# A minibinder for alanine–tRNA ligase from Bacillus sp. THAF10

Target sequence: MLLNAPQEKLSEAVASLLEQNKAQVKYLKEAQQKLLLLEASELAGQKEVIQNKVVIRKIFANRTMSELQTVARALVSMDASFNMVLISETDNKLQFVLARGAESPLNMKDIASEILPAINGKGGGNPSFAQGGGEGSANELMEKIVSLL

Starting binder sequence: GEELVAEVRGSFARHRRQIAALTGPAQRKARRLYRKLLRANQEYIDAGMEDEDLWWDASTAFLNLEYHLDQALKAQAQ

Predicted complex (target, then binder):
């Protein structure tokens, strides 16, 4: 409709459509963020005690590193004792986030460094929050990480 | 890839506002981490956005800054 306007109004119509697209992308991103926060809340209810540590672990399908980081940050903010092991598998590709609250004694950077060779992977981080990616089985990666907690 | 660069660049304004809201040692650390992120991001761009090691360096620098800002702003609000 707007694209049938006279030439000066056509330029304005294109600008309006671009602004509308920007607003819709922002809305979708915000909605996705809210869903990730609700998912983090659900995962917190599935916490386990492993080797005297509170652990939240999950294998996702087709999740981005940004989405894993969002869930991990939400979980860290809920409880200083939480330890998170989040893995996403897309076919044979793996991505992971390891995170912990301030009261946890674990060094997530060291754990990540130990597991990266097993997935021919790359990664980095700090003692509280580490990430990486590689190839292999998500279940095998999860088992290896849990053994190091 | 181009997605990491876009995310980092799209966050600059927010990072500057968050750093400005901090004071003292937390702000100095945030500025140091921000400069590290800027350098790592630029090195990744200069290498053509295909170097995997540089990707992880930039991604980790982004992660470390985001984490520090979140923790420091929460602590300052208490």
């Amino acid at each position: 409709m707007l694209l049938n306007a006279p030439q000066e109004k056509l330029s304005e119509a294109v600008a309006s459509l671009l602004e509308q697209n920007k607003a819709q992308v922002k809305y979708l991103k915000e909605a996705q963020q809210k869903l990730l926060l609700l998912e983090a809340s659900e995962l917190a209810g599935q916490k386990e005690v492993i080797q005297n540590k509170v652990v939240i672990r999950k294998i996702f399908a087709n999740r981005t590193m940004s989405e894993l980081q969002t869930v991990a940050r939400a979980l860290v903010s809920m409880d200083a004792s939480f330890n998170m092991v989040l893995i996403s598998e897309t076919d044979n590709k793996l991505q992971f986030v390891l995170a912990r609250g301030a009261e946890s004694p674990l060094n997530m950077k060291d754990i990540a460094s130990e597991i990266l060779p097993a997935i021919n992977g790359k990664g980095g981080g700090n003692p509280s929050f580490a990430q990486g990616g590689g190839e292999g089985s998500a279940n095998e990666l999860m088992e290896k990480i849990v053994s190091l907690l | 890839g181009e997605e990491l660069v876009a995310e980092v660049r799209g966050s600059f304004a927010r990072h500057r506002r968050q750093i400005a809201a901090l004071t003292g040692p937390a702000q100095r650390k945030a500025r140091r981490l921000y400069r590290k992120l800027l350098r790592a991001n630029q090195e990744y761009i200069d290498a053509g956005m295909e170097d995997e090691d540089l990707w992880w360096d930039a991604s980790t620098a982004f992660l470390n800054l985001e984490y520090h800002l979140d923790q420091a702003l929460k602590a300052q609000a208490q």

All the structures and binding outcomes here were predicted from models of the target–binder complex, and none was measured.

## The third helix and its partners on the target

The first mutant combined p.Thr60Ala, p.Leu63Tyr and p.Lys74Met, and it underperformed the starting design, our reference, in silico. On the binder's third helix, Thr60 had rested against target Gly124 and Leu63 against target Phe129 and Gln131, while Lys74 had no lasting partner. The mutant could not be placed reliably. A shorter side chain beside a bulkier one may have spoiled the fit, but the mutations were not separated.

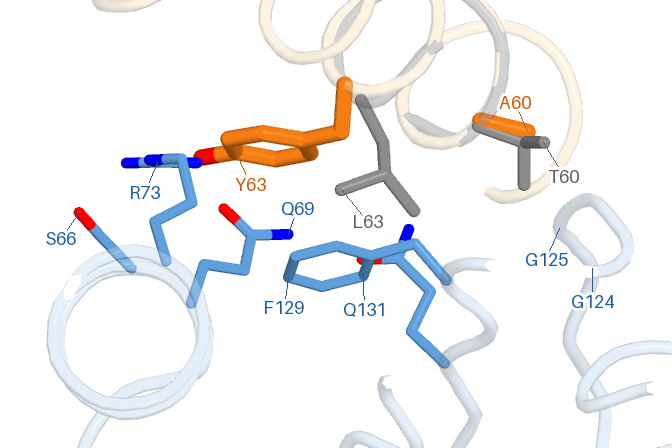
Binder p.Leu63Tyr and p.Thr60Ala, overlaid on the earlier pose near target Gly124, Phe129 and Gln131, with old side chains gray, new ones orange and target residues blue. Here and below, any dashes link polar atoms that lie close in one sampled model; the text follows the consensus of the predictions, so the two can differ.

Next came p.Glu52Tyr alone, and its predicted effect was negative. Binder Glu52, also on the third helix, had made no consistent contact, yet with tyrosine the binding geometry became uncertain. The contacts did not explain this.

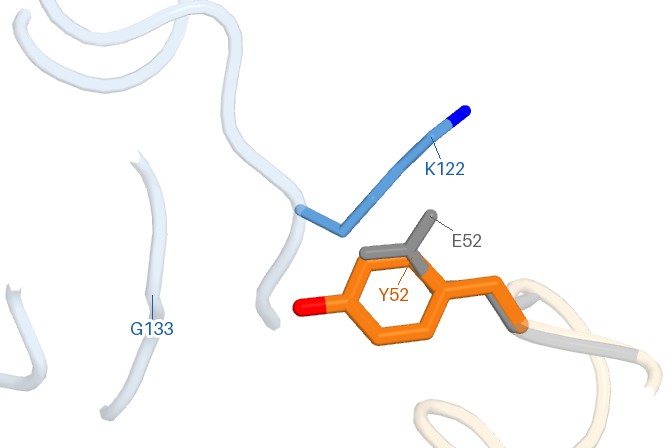
Binder p.Glu52Tyr, overlaid on the earlier pose near target Lys122 and Gly133.

The p.Leu63Gln mutant was a poorer predicted binder. Leucine's packing against target Phe129 and Gln131 gave way to no dependable arrangement. We can infer that a polar amide was a poor substitute for a branched hydrocarbon beside that aromatic ring.

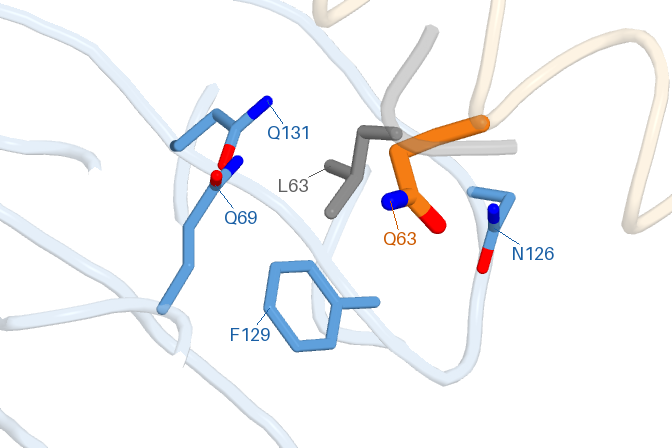
Binder p.Leu63Gln with target Phe129 and Gln131.

Together, p.Glu7Lys, p.Trp56Ala and p.Tyr67Leu were expected to weaken binding. Binder Trp56 had spread across target Met65, Lys122, Gly123 and Gln131 through Gly133, and Tyr67 had leaned on target Ser128. Glu7, on the first helix, had no regular partner. Losing both rings plausibly removed too much surface, although the mutant's unresolved placement left that open.

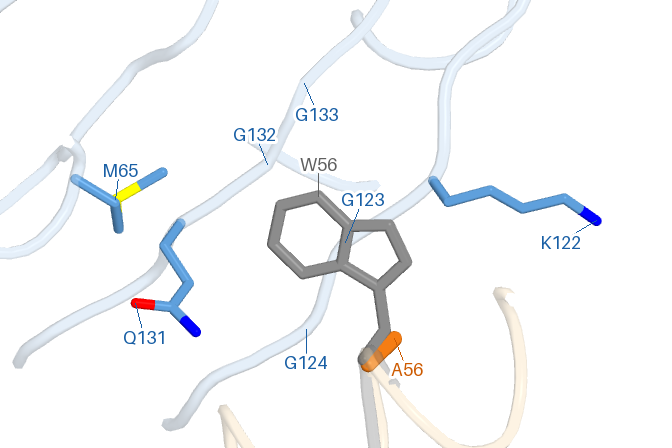
Binder p.Trp56Ala, overlaid on the earlier pose near target Met65, Lys122 and Gln131.

A mutant with p.Glu52Gln, p.Leu63Met and p.Lys74Leu also underperformed in silico, with no trustworthy complex. Of the original residues, only Leu63 had steadily touched the target. Methionine kept the hydrophobicity but lacked the branching, so shape may have mattered. Remember, though, that position 52 had also been sensitive.

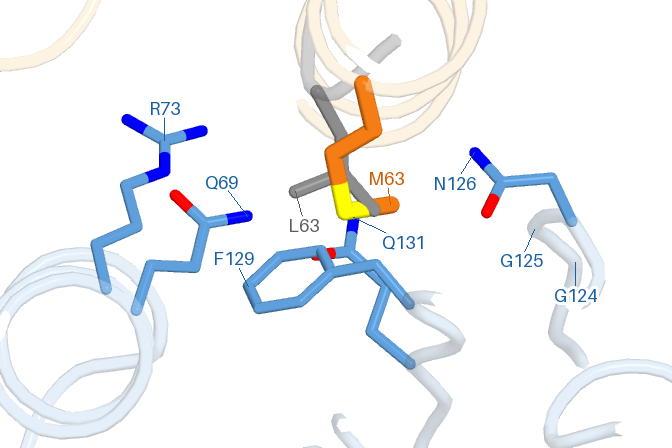
Binder p.Leu63Met with target Phe129 and Gln131.

On the second helix, p.Ile45Glu left predicted binding about the same. Neither side chain engaged the target, which probably explained why adding a charge mattered so little. The mutation was not kept.

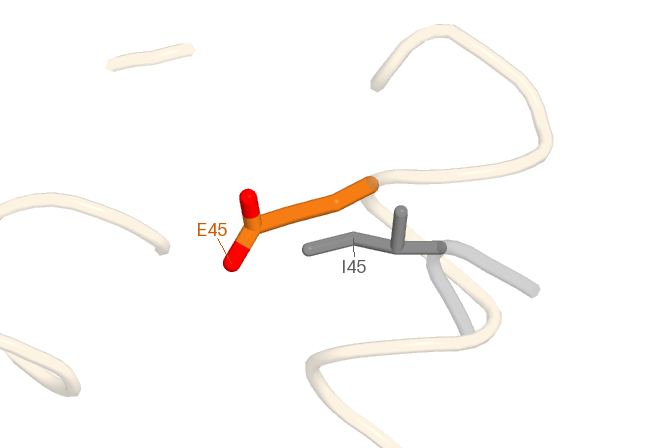
Binder p.Ile45Glu, with no target residue close enough to draw.

The predicted effect of p.Glu7Asp, p.Asp53Thr and p.Leu63Phe was negative, and the model did not settle on a convincing pose. Threonine could not replace the salt bridge from binder Asp53 to target Lys122, and phenylalanine brought a rigid ring where leucine had fitted against target Phe129. Either might have been costly.

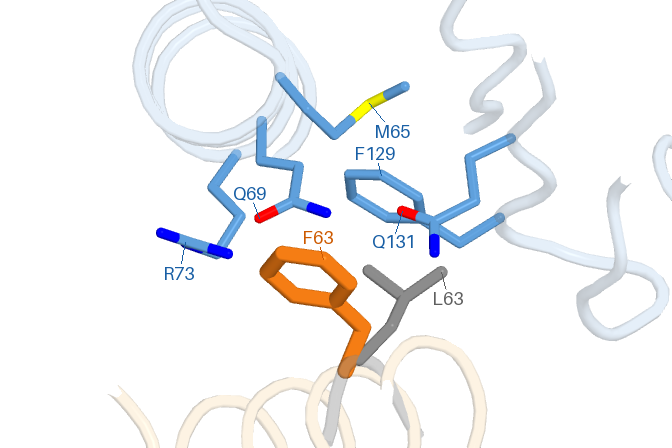
Binder p.Leu63Phe, overlaid on the earlier pose near target Phe129 and Gln131.

## Binder positions 55, 56 and 67

With p.Trp55Tyr, the design outperformed the reference in silico. Trp55, on the third helix, had no stable target contact, whereas tyrosine just grazed target Met65. Elsewhere, binder Tyr67 lost its contact with target Ser128. The smaller ring may have sat more comfortably beside the target's helix, though so faint a touch was only a partial explanation. This mutant became the reference.

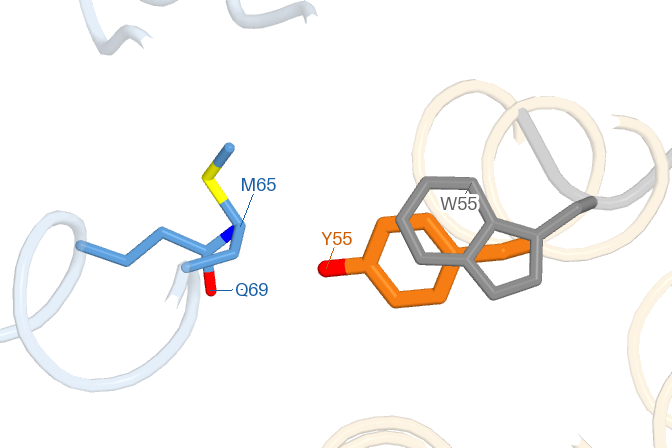
Binder p.Trp55Tyr with target Met65 and Gln69.

On that background, p.Tyr67Asp was neutral in silico. Tyrosine had lain against target Asn126 and Pro127. Aspartate instead hydrogen-bonded to Asn126, and binder Asn64 gained a bond to the same residue. Polar contacts apparently made up for the lost packing, and the reference stayed.

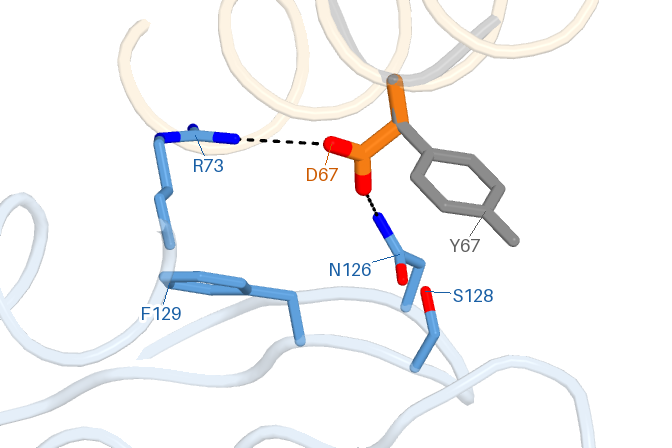
Binder p.Tyr67Asp near target Asn126 and Ser128, with the old binder overlaid on the new pose.

Combining p.Gly1Ser and p.Gln27Arg with p.Tyr67Asp again made little predicted difference. Binder positions 1 and 27, at the chain's start and on the second helix, stayed out of steady contact. Asp67 only brushed target Arg73, Asn126 and Ser128, while binder Asn64 again bonded to Asn126. None of these mutations was kept.

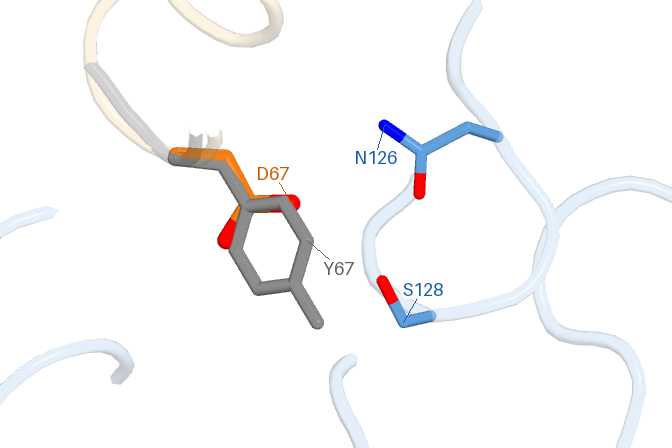
Binder p.Tyr67Asp near target Asn126 and Ser128, with the old binder overlaid on the new pose.

The mutant carrying p.Arg31Glu, p.Trp56Val and p.Tyr67Asp was expected to be a much stronger binder, and it became the reference. Here the binder shifted on the target. Valine retained only the Met65 contact from tryptophan's broad footprint. Asp67 formed a salt bridge with target Lys109 and nestled against Gly125 and Asn126. Binder Glu52 now met target Thr64 and hydrogen-bonded to Gln95 and the Met65 backbone. In exchange, binder Asp53 left target Lys122, and binder Thr60 left Gly124.

Why might that have happened? Removing the large indole perhaps let the helix settle where both acidic side chains found partners. Asp67 alone had not been enough, and position 31, on the second helix, had no steady contact before or after. Still, a charge effect from Glu31 remained possible, and no single mutation could take the credit.

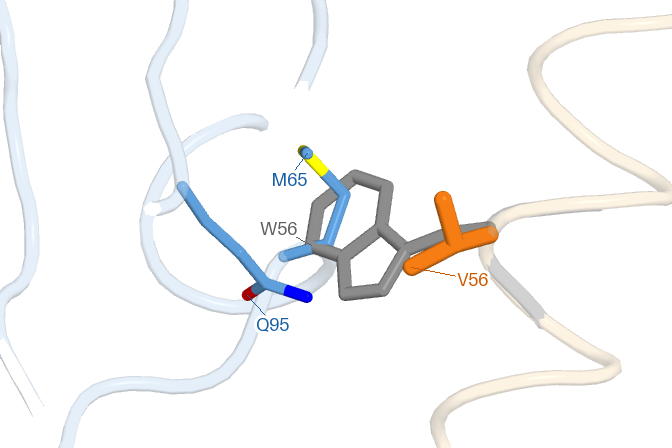
Binder p.Trp56Val near target Met65 and Gln95, with the old binder overlaid on the new pose.

## The contacts along the third helix

Against this new reference, p.Asp67Ser gave a poorer predicted binder. Serine hydrogen-bonded to target Lys109 and the Gly125 backbone and still touched Asn126, but it could not form a salt bridge. In this pose, the negative charge seemed to supply something a neutral hydroxyl could not.

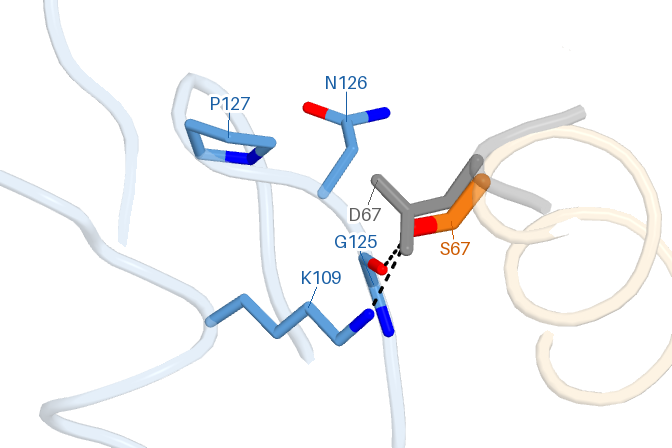
Binder p.Asp67Ser with target Lys109, Gly125 and Asn126.

The combination of p.Tyr55Leu, p.Leu63Asp and p.Asp67Asn had a strongly negative predicted effect, leaving no credible docking arrangement. In the reference, binder Tyr55 lay along target Met65, Ser66 and Gln69 and hydrogen-bonded to Gln69, while Leu63 covered target Gly125, Phe129 and Gln131. The mutant removed that ring, put a charge at a hydrophobic contact and neutralized the partner of target Lys109. Each could have contributed.

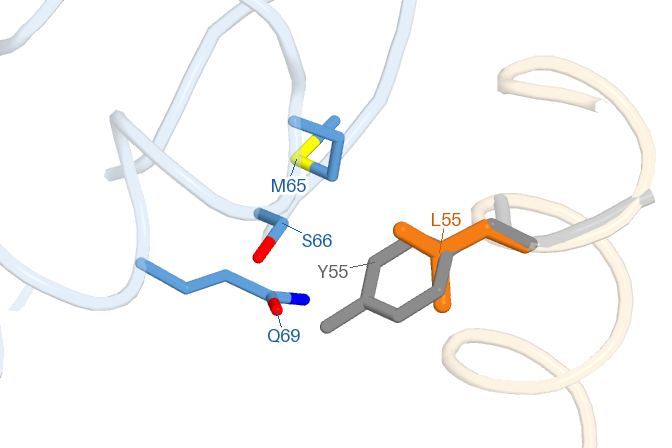
Binder p.Tyr55Leu, overlaid on the earlier pose near target Met65, Ser66 and Gln69.

Much weaker binding was also expected from p.Glu52Val, p.Tyr55Trp and p.Asp67Lys, for which the binder's position was uncertain. Valine could not make glutamate's hydrogen bonds, and tryptophan lacked the hydroxyl of Tyr55. Lysine placed a positive charge where aspartate had paired with target Lys109, plausibly turning attraction into repulsion.

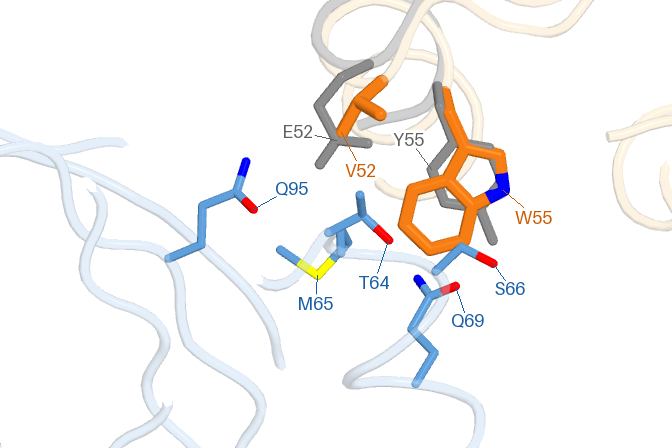
Binder p.Tyr55Trp and p.Glu52Val, overlaid on the earlier pose near target Met65, Gln69 and Gln95.

A mutant with p.Glu52Asp, p.Asp57Ser and p.Leu63Phe underperformed badly in silico and yielded no reliable structure for the complex. Aspartate kept the charge at position 52 but may have been too short to reach target Gln95 and the Met65 backbone. Serine gave up the salt bridge that binder Asp57 made with target Lys122 in the reference, and phenylalanine may have crowded Phe129. Their individual costs were unknown.

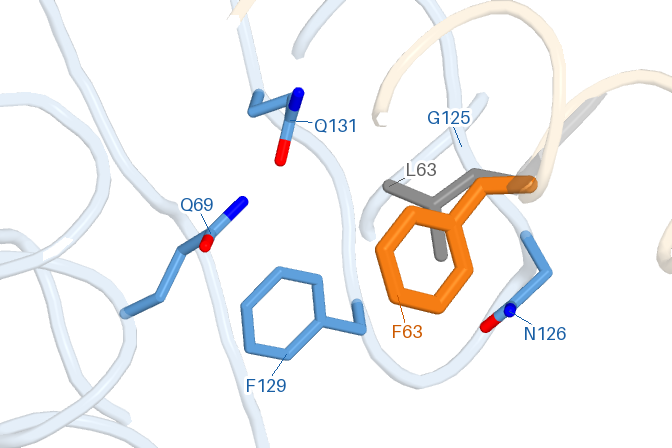
Binder p.Leu63Phe, overlaid on the earlier pose near target Gly125, Phe129 and Gln131.

Now consider p.Tyr55Phe, which was expected to be a weaker binder. The ring still lay against target Met65, Ser66 and Gln69, but the hydrogen bond to Gln69 was gone. Binder Thr60 also picked up target Gly124, while binder Asp67 lost its touch on Gly125. Because only a hydroxyl had been removed, this suggested that the hydrogen bond helped seat the helix.

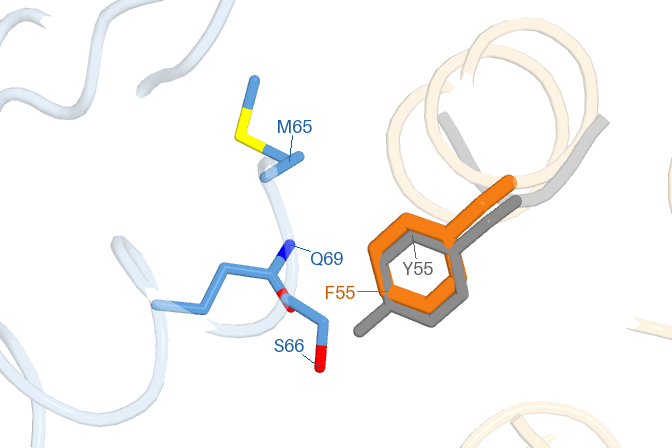
Binder p.Tyr55Phe with target Met65, Ser66 and Gln69.

Introducing p.Tyr55Trp, p.Val56Trp and p.Asp67Tyr produced a far poorer predicted binder. These restored the starting aromatics, and the binder moved again. Trp55 touched only target Met65, Trp56 reached Met65, Gln131 and Gly132, and Tyr67 lay along target Asn126 through Ser128 with no bridge to Lys109. Binder Glu52 lost its packing and hydrogen bonds. New contacts, including a salt bridge from binder Glu7 to target Arg73, did not compensate. The bulky rings, taken together, seemed to keep the helix from its more favorable position.

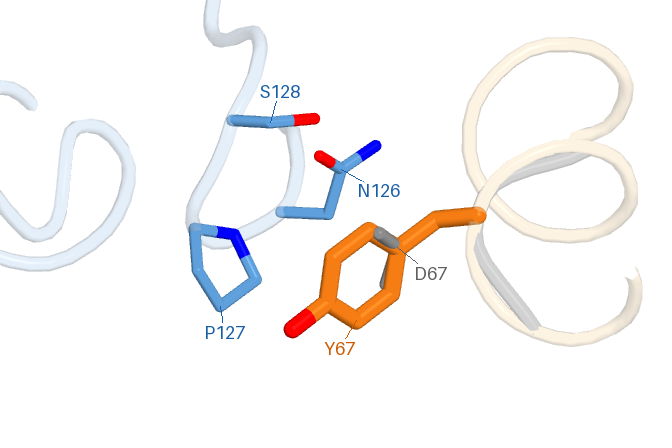
Binder p.Asp67Tyr near target Asn126, Pro127 and Ser128, with the old binder overlaid on the new pose.

On its own, p.Glu52Leu had a large negative predicted effect, and no well-defined pose remained. Leucine offered hydrocarbon for packing against target Thr64, but nothing to accept hydrogen bonds from Gln95 or the Met65 backbone. That pointed to glutamate's carboxylate as an anchor for this pose.

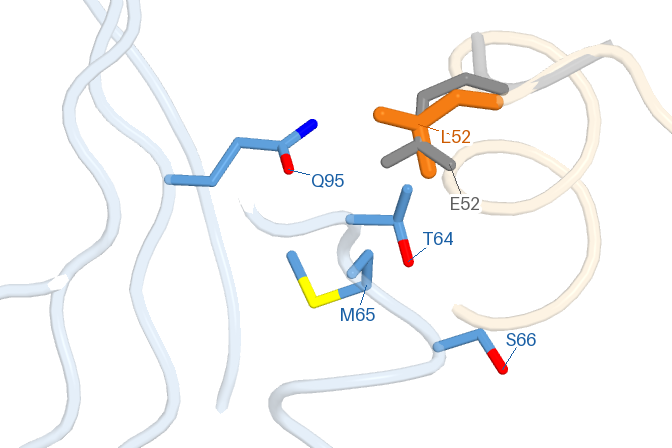
Binder p.Glu52Leu, overlaid on the earlier pose near target Thr64, Met65 and Gln95.

The mutant with p.Ser59Asn, p.Leu63Arg and p.Asp67Glu was expected to bind far more weakly and could not be positioned with confidence. Binder Ser59 had hydrogen-bonded to target Gln131, where asparagine needed more room. Arginine brought length and charge to leucine's site beside target Phe129. Glutamate preserved the charge facing target Lys109, so its own effect could not be judged from this combination.

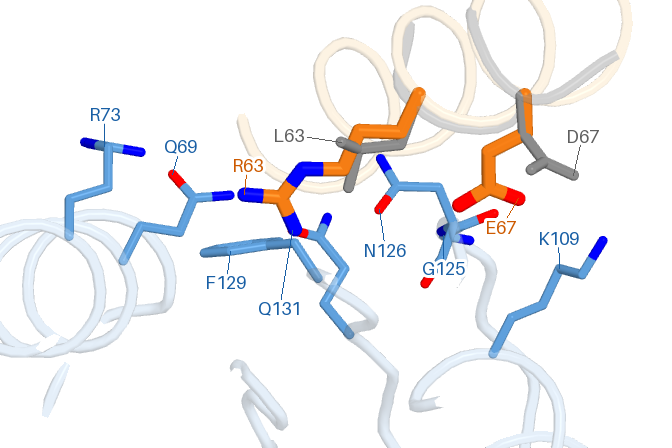
Binder p.Asp67Glu and p.Leu63Arg, overlaid on the earlier pose near target Lys109, Phe129 and Gln131.

## What the target wants at the interface

The best design carried p.Trp55Tyr together with p.Arg31Glu, p.Trp56Val and p.Tyr67Asp. It was a far better predicted binder than the starting design, and its interface was modeled with confidence.

Final binder sequence: GEELVAEVRGSFARHRRQIAALTGPAQRKAERLYRKLLRANQEYIDAGMEDEDLYVDASTAFLNLEDHLDQALKAQAQ

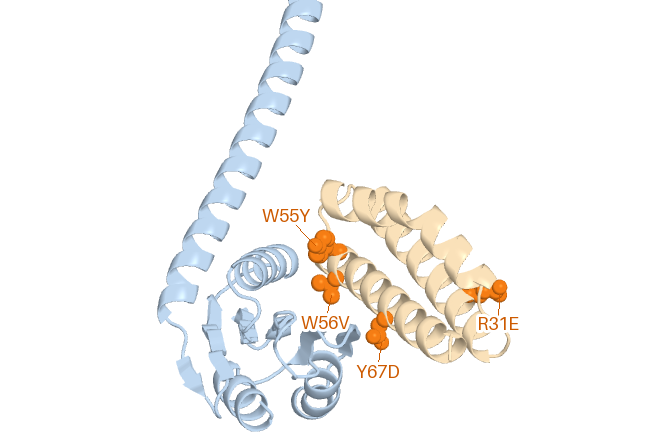
The whole final complex, with the target pale blue, the binder pale orange and side chains that differ from the start as orange spheres.

The predictions favored an interface carried by the binder's third helix, with an acidic anchor toward each end. Position 52 called for glutamate, bonding to target Gln95 and the Met65 backbone, and position 67 for aspartate, paired with target Lys109. Between them, the models favored tyrosine at 55, with its ring on the target's helix and its hydroxyl at Gln69, and leucine at 63 against target Phe129. A compact valine at 56 against target Met65 belonged to the best combination, though it was never tested alone.

Polar contacts completed the modeled surface, with their individual value untested. Binder Asp53 and Asp57 paired with target Lys93 and Lys122, respectively. Binder Ser59 and Thr60 hydrogen-bonded to target Gln131, and binder Asn64 to the target's Gly125 backbone.

The predictions argued against hydrophobic replacements at 52, losing the hydroxyl at 55 or the charge at 67, and restoring the bulky aromatics at 55, 56 and 67 together. Every mutant that replaced Leu63 also fared worse, although only glutamine was tried alone. Overall, they favored modestly sized hydrophobic side chains against this target, flanked by well-placed hydrogen bonds and acidic partners for its lysines.